The target is the glycine cleavage system H protein from Hyalella azteca.

Target sequence: GRKFSDKHEWVEVSGSSGKIGITNYAQDALGDIVYAQLPELDSEFSQGDECGALESVKAASELYCPVSGRVTEVNSAAEDQPSLINKSCYDEGWLFKVELTKPEELDGLMDETAYKNFVRSLTDS

Starting antibody Fv, with the heavy chain (HC) and light chain (LC) each numbered sequentially: VH: EVHLVESGGALVKPGGSLKLSCAASGFTFSKRLSSWVRQTPDKRLEWVATINPSGNGTYYPDSVKGQFTISRDNAKNTLYLQMSSLKSEDTAMYYCSIGLRLSLLYWGQGTSVTVSS VL: DVLMTQTPLSLPVSLGDQASISCKSSQSLQNFLGTNLLEWYLQKPGQSPKLLVYKGSNLFSGVPDRFSGSGSGTDFTLKISRVEAEDLGTYYCFQSLFIPPAFGGGTKLEIK

Backbone model:
């Protein structure tokens, strides 16, 4: 299953590789995304580092790296057509992949149930 | 070192057209949002256009929508602003800028456009 | 569209004074992550604007630490702890959250 950050990013792990995107809450909060600045290949980030940006007609947002790792792949389809992130944020609209350098950090991220409760707490206040 | 150099500013008559250029170097131009900002004689600053890195997304305020066209040539590291139906209120110093998100991190030195009869 | 209001319009100072400039927006400049997308620029006479502060409070590279940005939401302040001659010019706030992004009207910092 996916792990989730409080910055509304998800990580889907396969072996030592993590695929990263934003949640439906985040893409809905942004509105129609018109620009995605994704990290460069081979860049290294620590958990929580700002690694990119998403821009919409409604709002702008920084993108944080939810786990420590080195960027191994960037989704050029999402860069070329940022609306893919809105249409398919959990599937075709993934953003980038990392080689995990501190896989224990995954234990501090939310599972799907915890994330749903987190989002509910933001909307109930 | 980031370098942005605007050119093409001129004195033009009302109703005229002008195309501004901005030559970029010292960074990966093709990966940056690029914008034009103008400064009118009263020193007010006004954002006038933004283009995404691929060139397929452009944004304008209502004041210039349909009048200005932003474009880019990533192979030449050049940003353009095509201006048409120019009016006296378009008289300004025109700056190109590059940024992250809509922020304007680096600015050129500007090129002057005067619209006068 | 977001209205950006700067005060004062002119700020006469003596060198070494503290200076304080206010910027207010008609809508909150916090995005859904809580980040304030508010910038401060300085335009020295005869020059293009230069970035001083981004995200409301972060100093851009090379900016002296006598500059500080503070505030959140709709109310932002730029402070200069000890004004130097090189700080003279016009200061602009800028919201980068919404399209169209927008500048404040400017504050001219000048010697009295």
């Amino acid at each position: 299953g996916r792990k989730f950050s409080d910055k509304h990013e998800w990580v889907e792990v396969s072996g030592s590789s993590g695929k990263i995107g934003i949640t439906n809450y985040a893409q809905d909060a942004l509105g129609d995304i018109v620009y995605a600045q994704l990290p460069e290949l081979d860049s290294e980030f620590s958990q929580g580092d700002e690694c990119g940006a998403l821009e919409s007609v409604k709002a702008a947002s920084e993108l944080y790296c939810p786990v420590s790792g080195r960027v191994t792949e960037v989704n050029s389809a999402a860069e070329d057509q940022p609306s893919l992130i809105n249409k398919s944020c959990y599937d075709e609209g993934w953003l980038f992949k990392v080689e995990l350098t501190k896989p224990e950090e995954l234990d501090g991220l939310m599972d799907e149930t915890a994330y749903k409760n987190f989002v509910r707490s933001l909307t109930d206040s | 070192e980031v370098h942005l150099v605007e050119s093409g500013g001129a004195l033009v008559k009302p109703g005229g057209s002008l195309k501004l250029s901005c030559a970029a170097s010292g960074f990966t131009f093709s990966k940056r949002l690029s914008s034009w900002v103008r400064q009118t004689p009263d020193k007010r600053l006004e954002w006038v256009a933004t283009i995404n890195p691929s060139g397929n997304g452009t944004y304008y305020p209502d004041s210039v929508k349909g009048q200005f066209t932003i474009s880019r040539d990533n192979a030449k590291n050049t940003l353009y602003l095509q201006m048409s139906s120019l009016k006296s209120e378009d008289t300004a110093m025109y700056y190109c800028s590059i940024g992250l998100r809509l922020s304007l991190l680096y600015w050129g030195q500007g090129t002057s456009v005067t619209v006068s009869s | 569209d977001v209205l950006m209001t700067q005060t004062p319009l002119s700020l006469p100072v003596s060198l070494g004074d503290q200076a304080s400039i206010s910027c207010k927006s008609s809508q909150s400049l916090q995005n859904f992550l809580g980040t304030n997308l508010l910038e401060w620029y300085l335009q020295k006479p005869g020059q293009s604007p230069k970035l001083l502060v981004y995200k409301g409070s972060n100093l851009f590279s090379g900016v002296p630490d006598r500059f500080s940005g503070s505030g959140s939401g709709t109310d932002f302040t730029l402070k200069i702890s000890r004004v130097e001659a090189e700080d003279l010019g016009t200061y602009y706030c800028f919201q980068s959250l919404f399209i169209p992004p927008a500048f404040g009207g400017g504050t001219k910092l000048e010697i009295k």

All structures and binding changes described here come from a computational model, and none has been observed in an experiment.

The first mutant carries LC I99→L, in CDR-L3, and predicted affinity is essentially unchanged. The isoleucine only grazes target S56, and the leucine grazes its neighbor V57 in the same loop. These side chains are isomers, and with so little contact, moving the branch point probably has little to gain or lose. The starting design remains the reference, the best design so far, on which each mutant is built and against which it is judged.

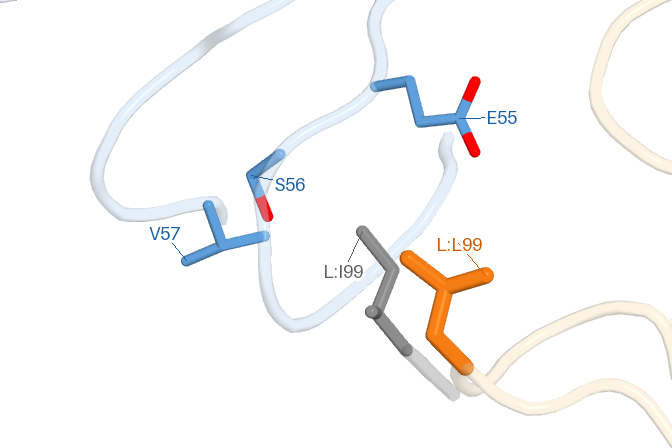
LC I99→L beside target S56 and V57, with the old side chain in gray, the new one in orange and target residues in blue. Throughout, dashed lines are the polar contacts of just the one model drawn; the description keeps to bonds found in a majority of the models.

With LC F32→I, in CDR-L1, predicted affinity falls. The phenylalanine rests against a largely nonpolar patch of the target, formed by helix residues A26, A29 and L30 together with H8 and S61. The mutant cannot be placed on the target reliably, so its contacts are unknown. A reasonable inference is that a shorter, β-branched side chain cannot cover the surface that a flat ring does. F32 stays.

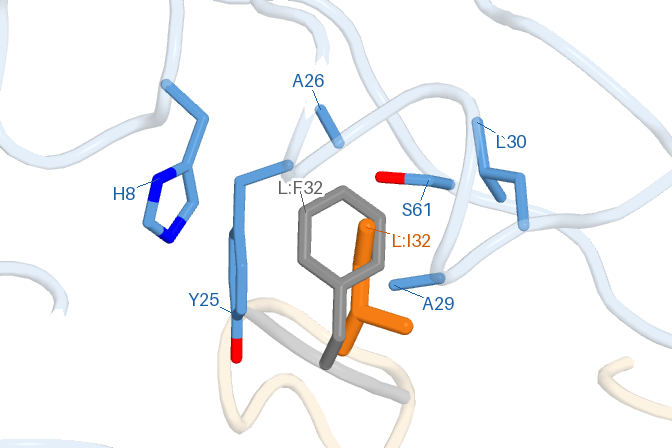
LC F32→I with target H8, A26, A29, L30 and S61.

Next, HC K31→L in CDR-H1 is paired with LC T35→N in CDR-L1. Predicted affinity falls, and both mutations are discarded. In the reference, HC K31 lightly brushes target Q37 and E40, while LC T35 lies against target E62 and hydrogen-bonds to it. The mutant's binding geometry is too uncertain to interpret. Removing a positive charge near a glutamate could be costly, as could replacing a well-placed hydroxyl with an amide, but a double mutant cannot tell us which matters.

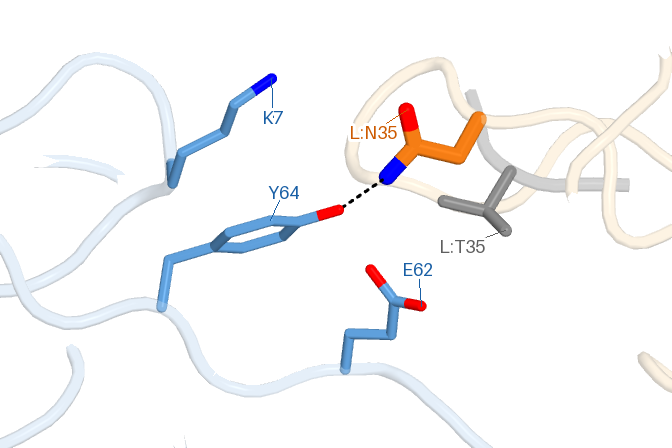
LC T35→N with target K7, E62 and Y64.

LC F32→Y leaves predicted affinity about where it was. Tyrosine touches the same target residues as phenylalanine: H8, A26, A29, L30 and S61. Set beside the isoleucine result, this suggests that the patch favors an aromatic ring and is indifferent to an added hydroxyl. The reference keeps phenylalanine.

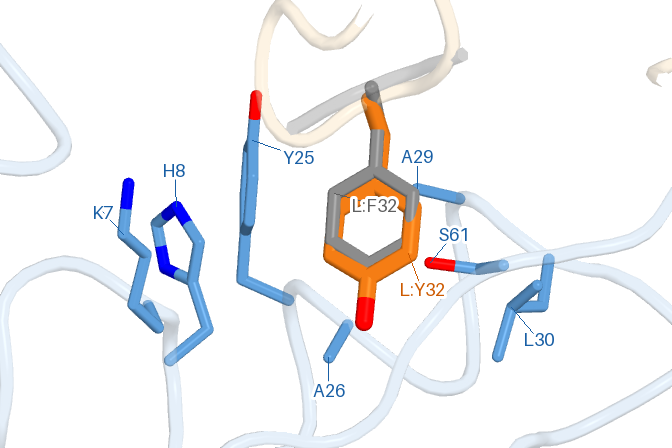
LC F32→Y with target H8, A26, A29, L30 and S61.

Predicted affinity holds steady with LC L97→V, in CDR-L3. The leucine touches target A59, and its backbone hydrogen-bonds to the backbone of target A60. Valine gives up the A59 contact but keeps the hydrogen bond. Because a bond between main chains can survive a change of side chain, the backbone may be the more useful part of this residue. The mutation is not adopted.

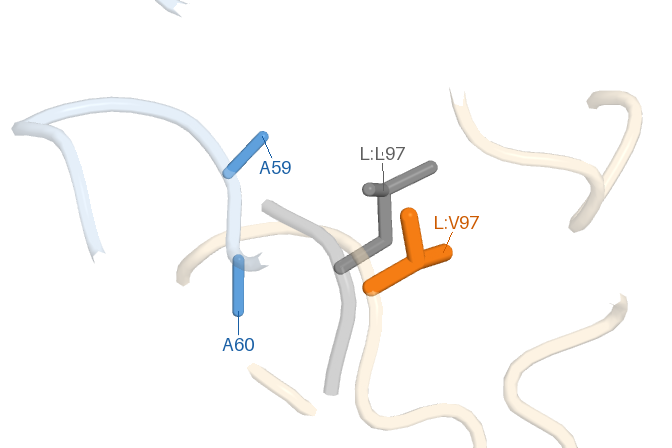
LC L97→V with target A59 and A60.

The next mutant combines HC N52→L in CDR-H2 with LC N58→K in CDR-L2, and predicted affinity rises. HC position 52 lies against target Y35 both before and after, and leucine may offer that aromatic ring a better nonpolar partner than an amide does. LC position 58 has no consistent contact with the target as either residue, although lysine could add a longer-range attraction to the glutamates of the site. Neither mutation is tested alone, so the gain belongs to the pair. This mutant becomes the reference.

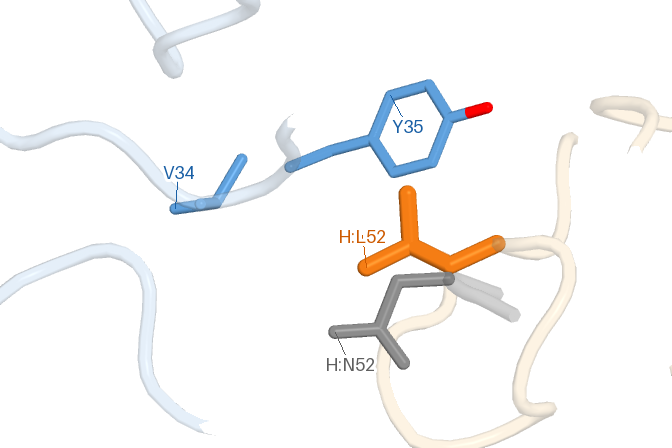
HC N52→L with target V34 and Y35.

When HC L33→R is introduced in CDR-H1, predicted affinity falls. The leucine's contact with target Y35 is replaced by a salt bridge to target E55. Other contacts shift too. HC Y59 gains a hydrogen bond to E55, and HC L102 and LC L97 engage target A60, but LC N31 loses its hydrogen bond to the A60 backbone, LC L37 leaves A60, and LC F32 leaves target S61. The new charge pair apparently does not repay the lost nonpolar contact and the disturbance of CDR-L1. L33 is retained.

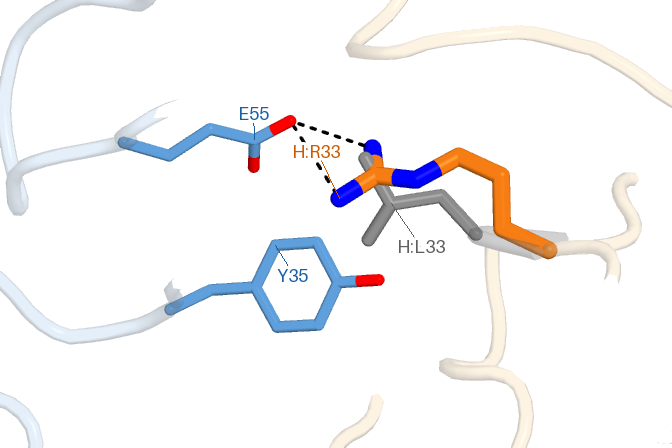
HC L33→R with target Y35 and E55.

LC F98→Q, in CDR-L3, makes predicted affinity rise. The phenylalanine hardly reaches target K58, whereas the glutamine settles against it. The flanking residues also form main-chain hydrogen bonds that the current reference lacks, LC L97 with target A60 and LC I99 with target V57. A slimmer, flexible polar side chain probably lets CDR-L3 lie closer along this stretch of the target, so the benefit may come largely through its neighbors. Q98 joins the reference.

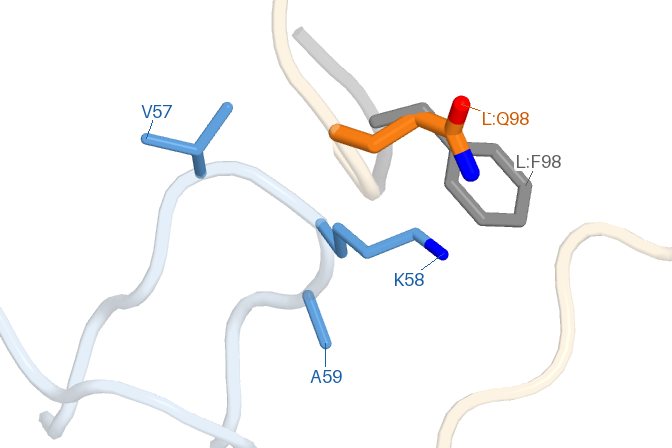
LC F98→Q with target V57, K58 and A59.

LC F32→Y is now tested on the updated reference, and predicted affinity again shows no real change. Either ring contacts target H8, A26, A29, L30 and S61. The same result in a different background strengthens the inference that the ring does the work here. F32 remains.

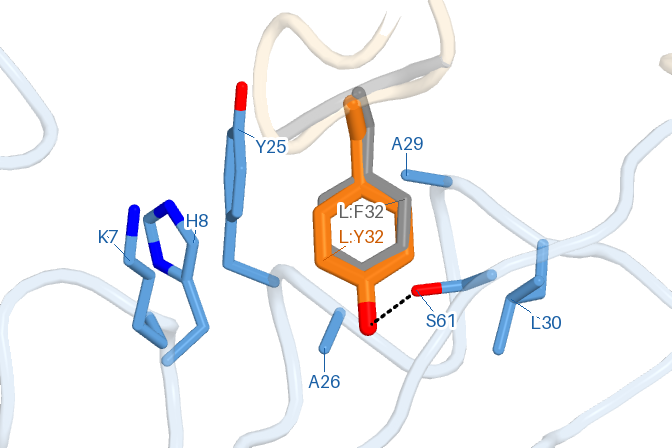
LC F32→Y in the updated background, with target H8, A26, A29, L30 and S61.

For LC L37→Y, in CDR-L1, predicted affinity neither rises nor falls appreciably. Tyrosine preserves the leucine's contact with target A60 and adds a hydrogen bond to target E62. Meanwhile, LC L97 loses its backbone bond to A60, and HC R101 switches its salt bridge from target E50 to E55. The gains and losses may simply cancel, which is why a new hydrogen bond must be weighed against what moves around it. The reference is unchanged.

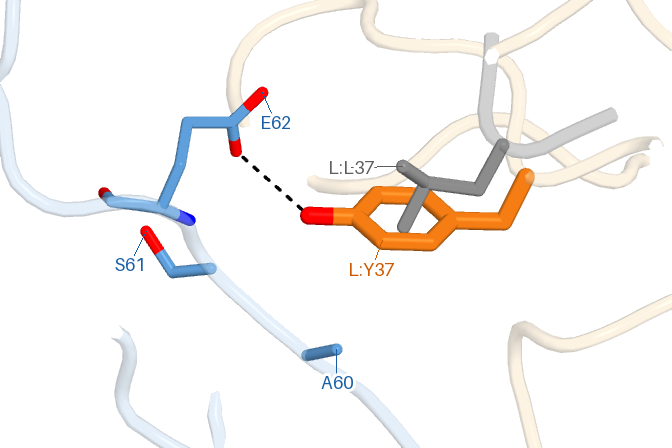
LC L37→Y with target A60, S61 and E62.

HC Y59→F, in CDR-H2, has little effect on predicted affinity. The tyrosine makes only glancing contact with target V34 and V57. Phenylalanine sits more firmly against V34, while HC R101 loses contact with target A60. The hydroxyl seems dispensable beside these valines, but removing it brings no clear benefit, and Y59 stays.

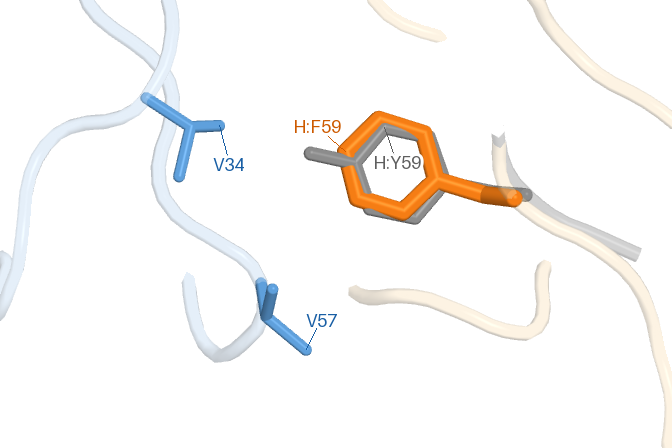
HC Y59→F with target V34 and V57.

Pairing HC L100→Q in CDR-H3 with LC L33→E in CDR-L1 makes predicted affinity fall sharply. HC L100 only skims target Y35, Q37, E50 and A53, and the glutamine instead hydrogen-bonds to target E62. LC L33 lies against target K7, E62 and Y64, and the glutamate trades all of this for a hydrogen bond to target S61.

The surrounding polar network is rearranged as well. LC N31 and LC T35 lose their hydrogen bonds to E62, HC R101 moves its salt bridge from E50 to E62, and LC K55 comes up against E62. Repulsion between the new glutamate and E62 is a plausible cause, but the effect of HC Q100 cannot be separated from it. Neither mutation is kept.

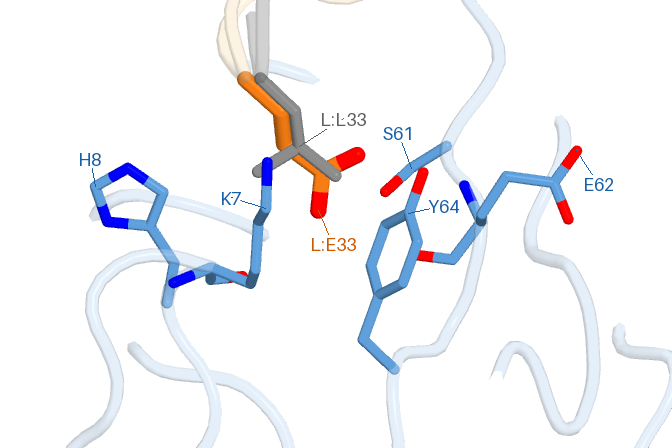
LC L33→E with target K7, H8, S61, E62 and Y64.

With HC G99→R, in CDR-H3, predicted affinity rises sharply. Glycine has no side chain and makes no lasting contact with the target. Arginine extends along target E55 and forms a salt bridge with it. Elsewhere, HC R32 gains a salt bridge to target E40, the HC L100 backbone hydrogen-bonds to target Q37, and HC Y59 closes on target V57, although HC R101 loses contact with target A53 and A60.

Compare this with HC L33→R, which also reaches E55. The likely difference is that position 99 supplies the charge without sacrificing an existing side-chain contact of its own. Replacing glycine may also stiffen the loop. R99 is carried into the reference.

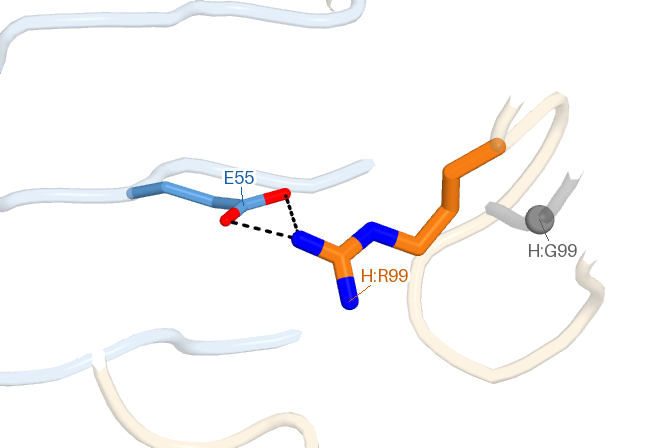
HC G99→R with target E55.

Predicted affinity falls steeply with LC L33→F. The leucine's contacts with target K7, E62 and Y64 give way to contacts with H8 and S61. The adjacent LC F32 loses target L30 and S61 and picks up Y25, LC K55 moves against E62, and the HC K31 backbone loses its hydrogen bond to target Y35. Phenylalanine is nonpolar like leucine, so size and shape are the probable issue: the new ring seems to intrude on the patch occupied by F32. As with glutamate, the replacement leaves the site that leucine fills. L33 stays.

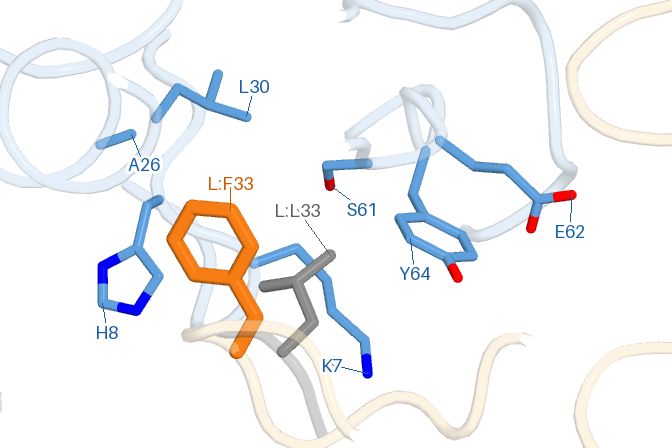
LC L33→F with target K7, H8, L30, S61, E62 and Y64.

LC N31→S, in CDR-L1, causes predicted affinity to fall. The asparagine hydrogen-bonds to both the backbone of target A60 and target E62, whereas serine is left with a faint contact to A60. LC Q98 also loses a hydrogen bond to the target K58 backbone. A backbone bond to target Q37 passes from HC L100 to HC R101, and new contacts of HC R101 with target G52 and LC K55 with E62 evidently do not compensate. Serine is polar, but probably too short to bridge the partners that the amide links. N31 is retained.

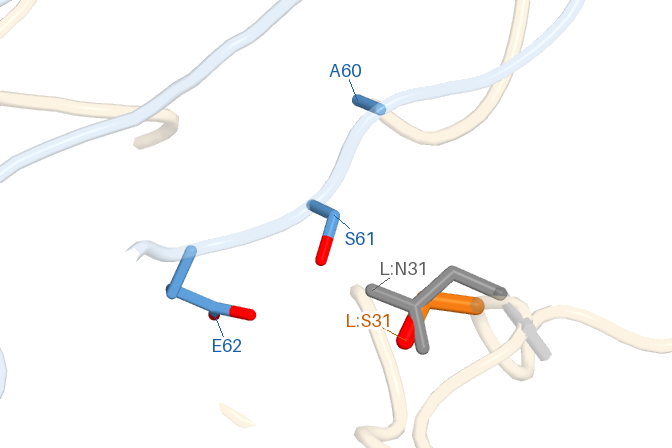
LC N31→S with target A60, S61 and E62.

The best design overall therefore carries HC N52→L, HC G99→R, LC N58→K and LC F98→Q. Its predicted affinity is far above that of the starting design, and its interface is modelled with confidence.

Final sequence: VH: EVHLVESGGALVKPGGSLKLSCAASGFTFSKRLSSWVRQTPDKRLEWVATILPSGNGTYYPDSVKGQFTISRDNAKNTLYLQMSSLKSEDTAMYYCSIRLRLSLLYWGQGTSVTVSS VL: DVLMTQTPLSLPVSLGDQASISCKSSQSLQNFLGTNLLEWYLQKPGQSPKLLVYKGSKLFSGVPDRFSGSGSGTDFTLKISRVEAEDLGTYYCFQSLQIPPAFGGGTKLEIK

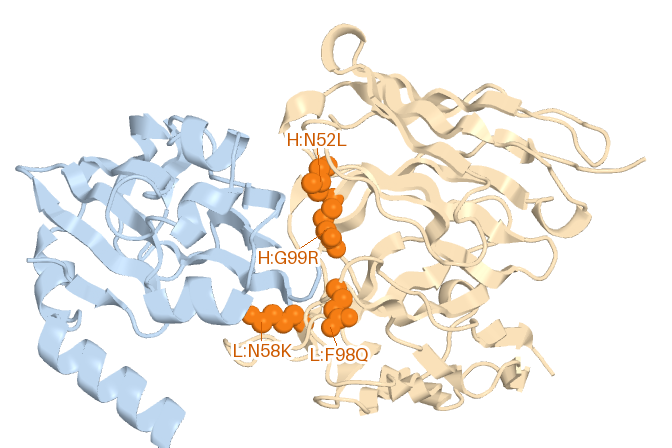
The final complex, with the target in pale blue, the binder in pale orange and the side chains that differ from the start as orange spheres.

For this target, the predictions favor a closely fitted CDR-L1. LC position 32 needs an aromatic ring, phenylalanine or tyrosine, over the patch around target A26, A29 and L30. LC position 33 does best with leucine against target K7, E62 and Y64, and LC position 31 with asparagine bridging target A60 and E62, supported by LC T35. CDR-L3 is favored when its backbone pairs with target V57 and A60, with glutamine at LC position 98 beside target K58.

On the heavy chain, the predictions favor arginine at position 99 to meet target E55, and nonpolar contact with target Y35 and V34, supplied in the final design by HC L33, P53 and L52, though the support for L52 is shared with LC K58. Conservative changes at LC 97, LC 99 and HC 59, and tyrosine at LC 37, make little predicted difference. The changes to avoid are losing the ring at LC 32, shortening LC 31, placing a bulky ring or probably an acid at LC 33, and trading the nonpolar contact at HC 33 for a salt bridge.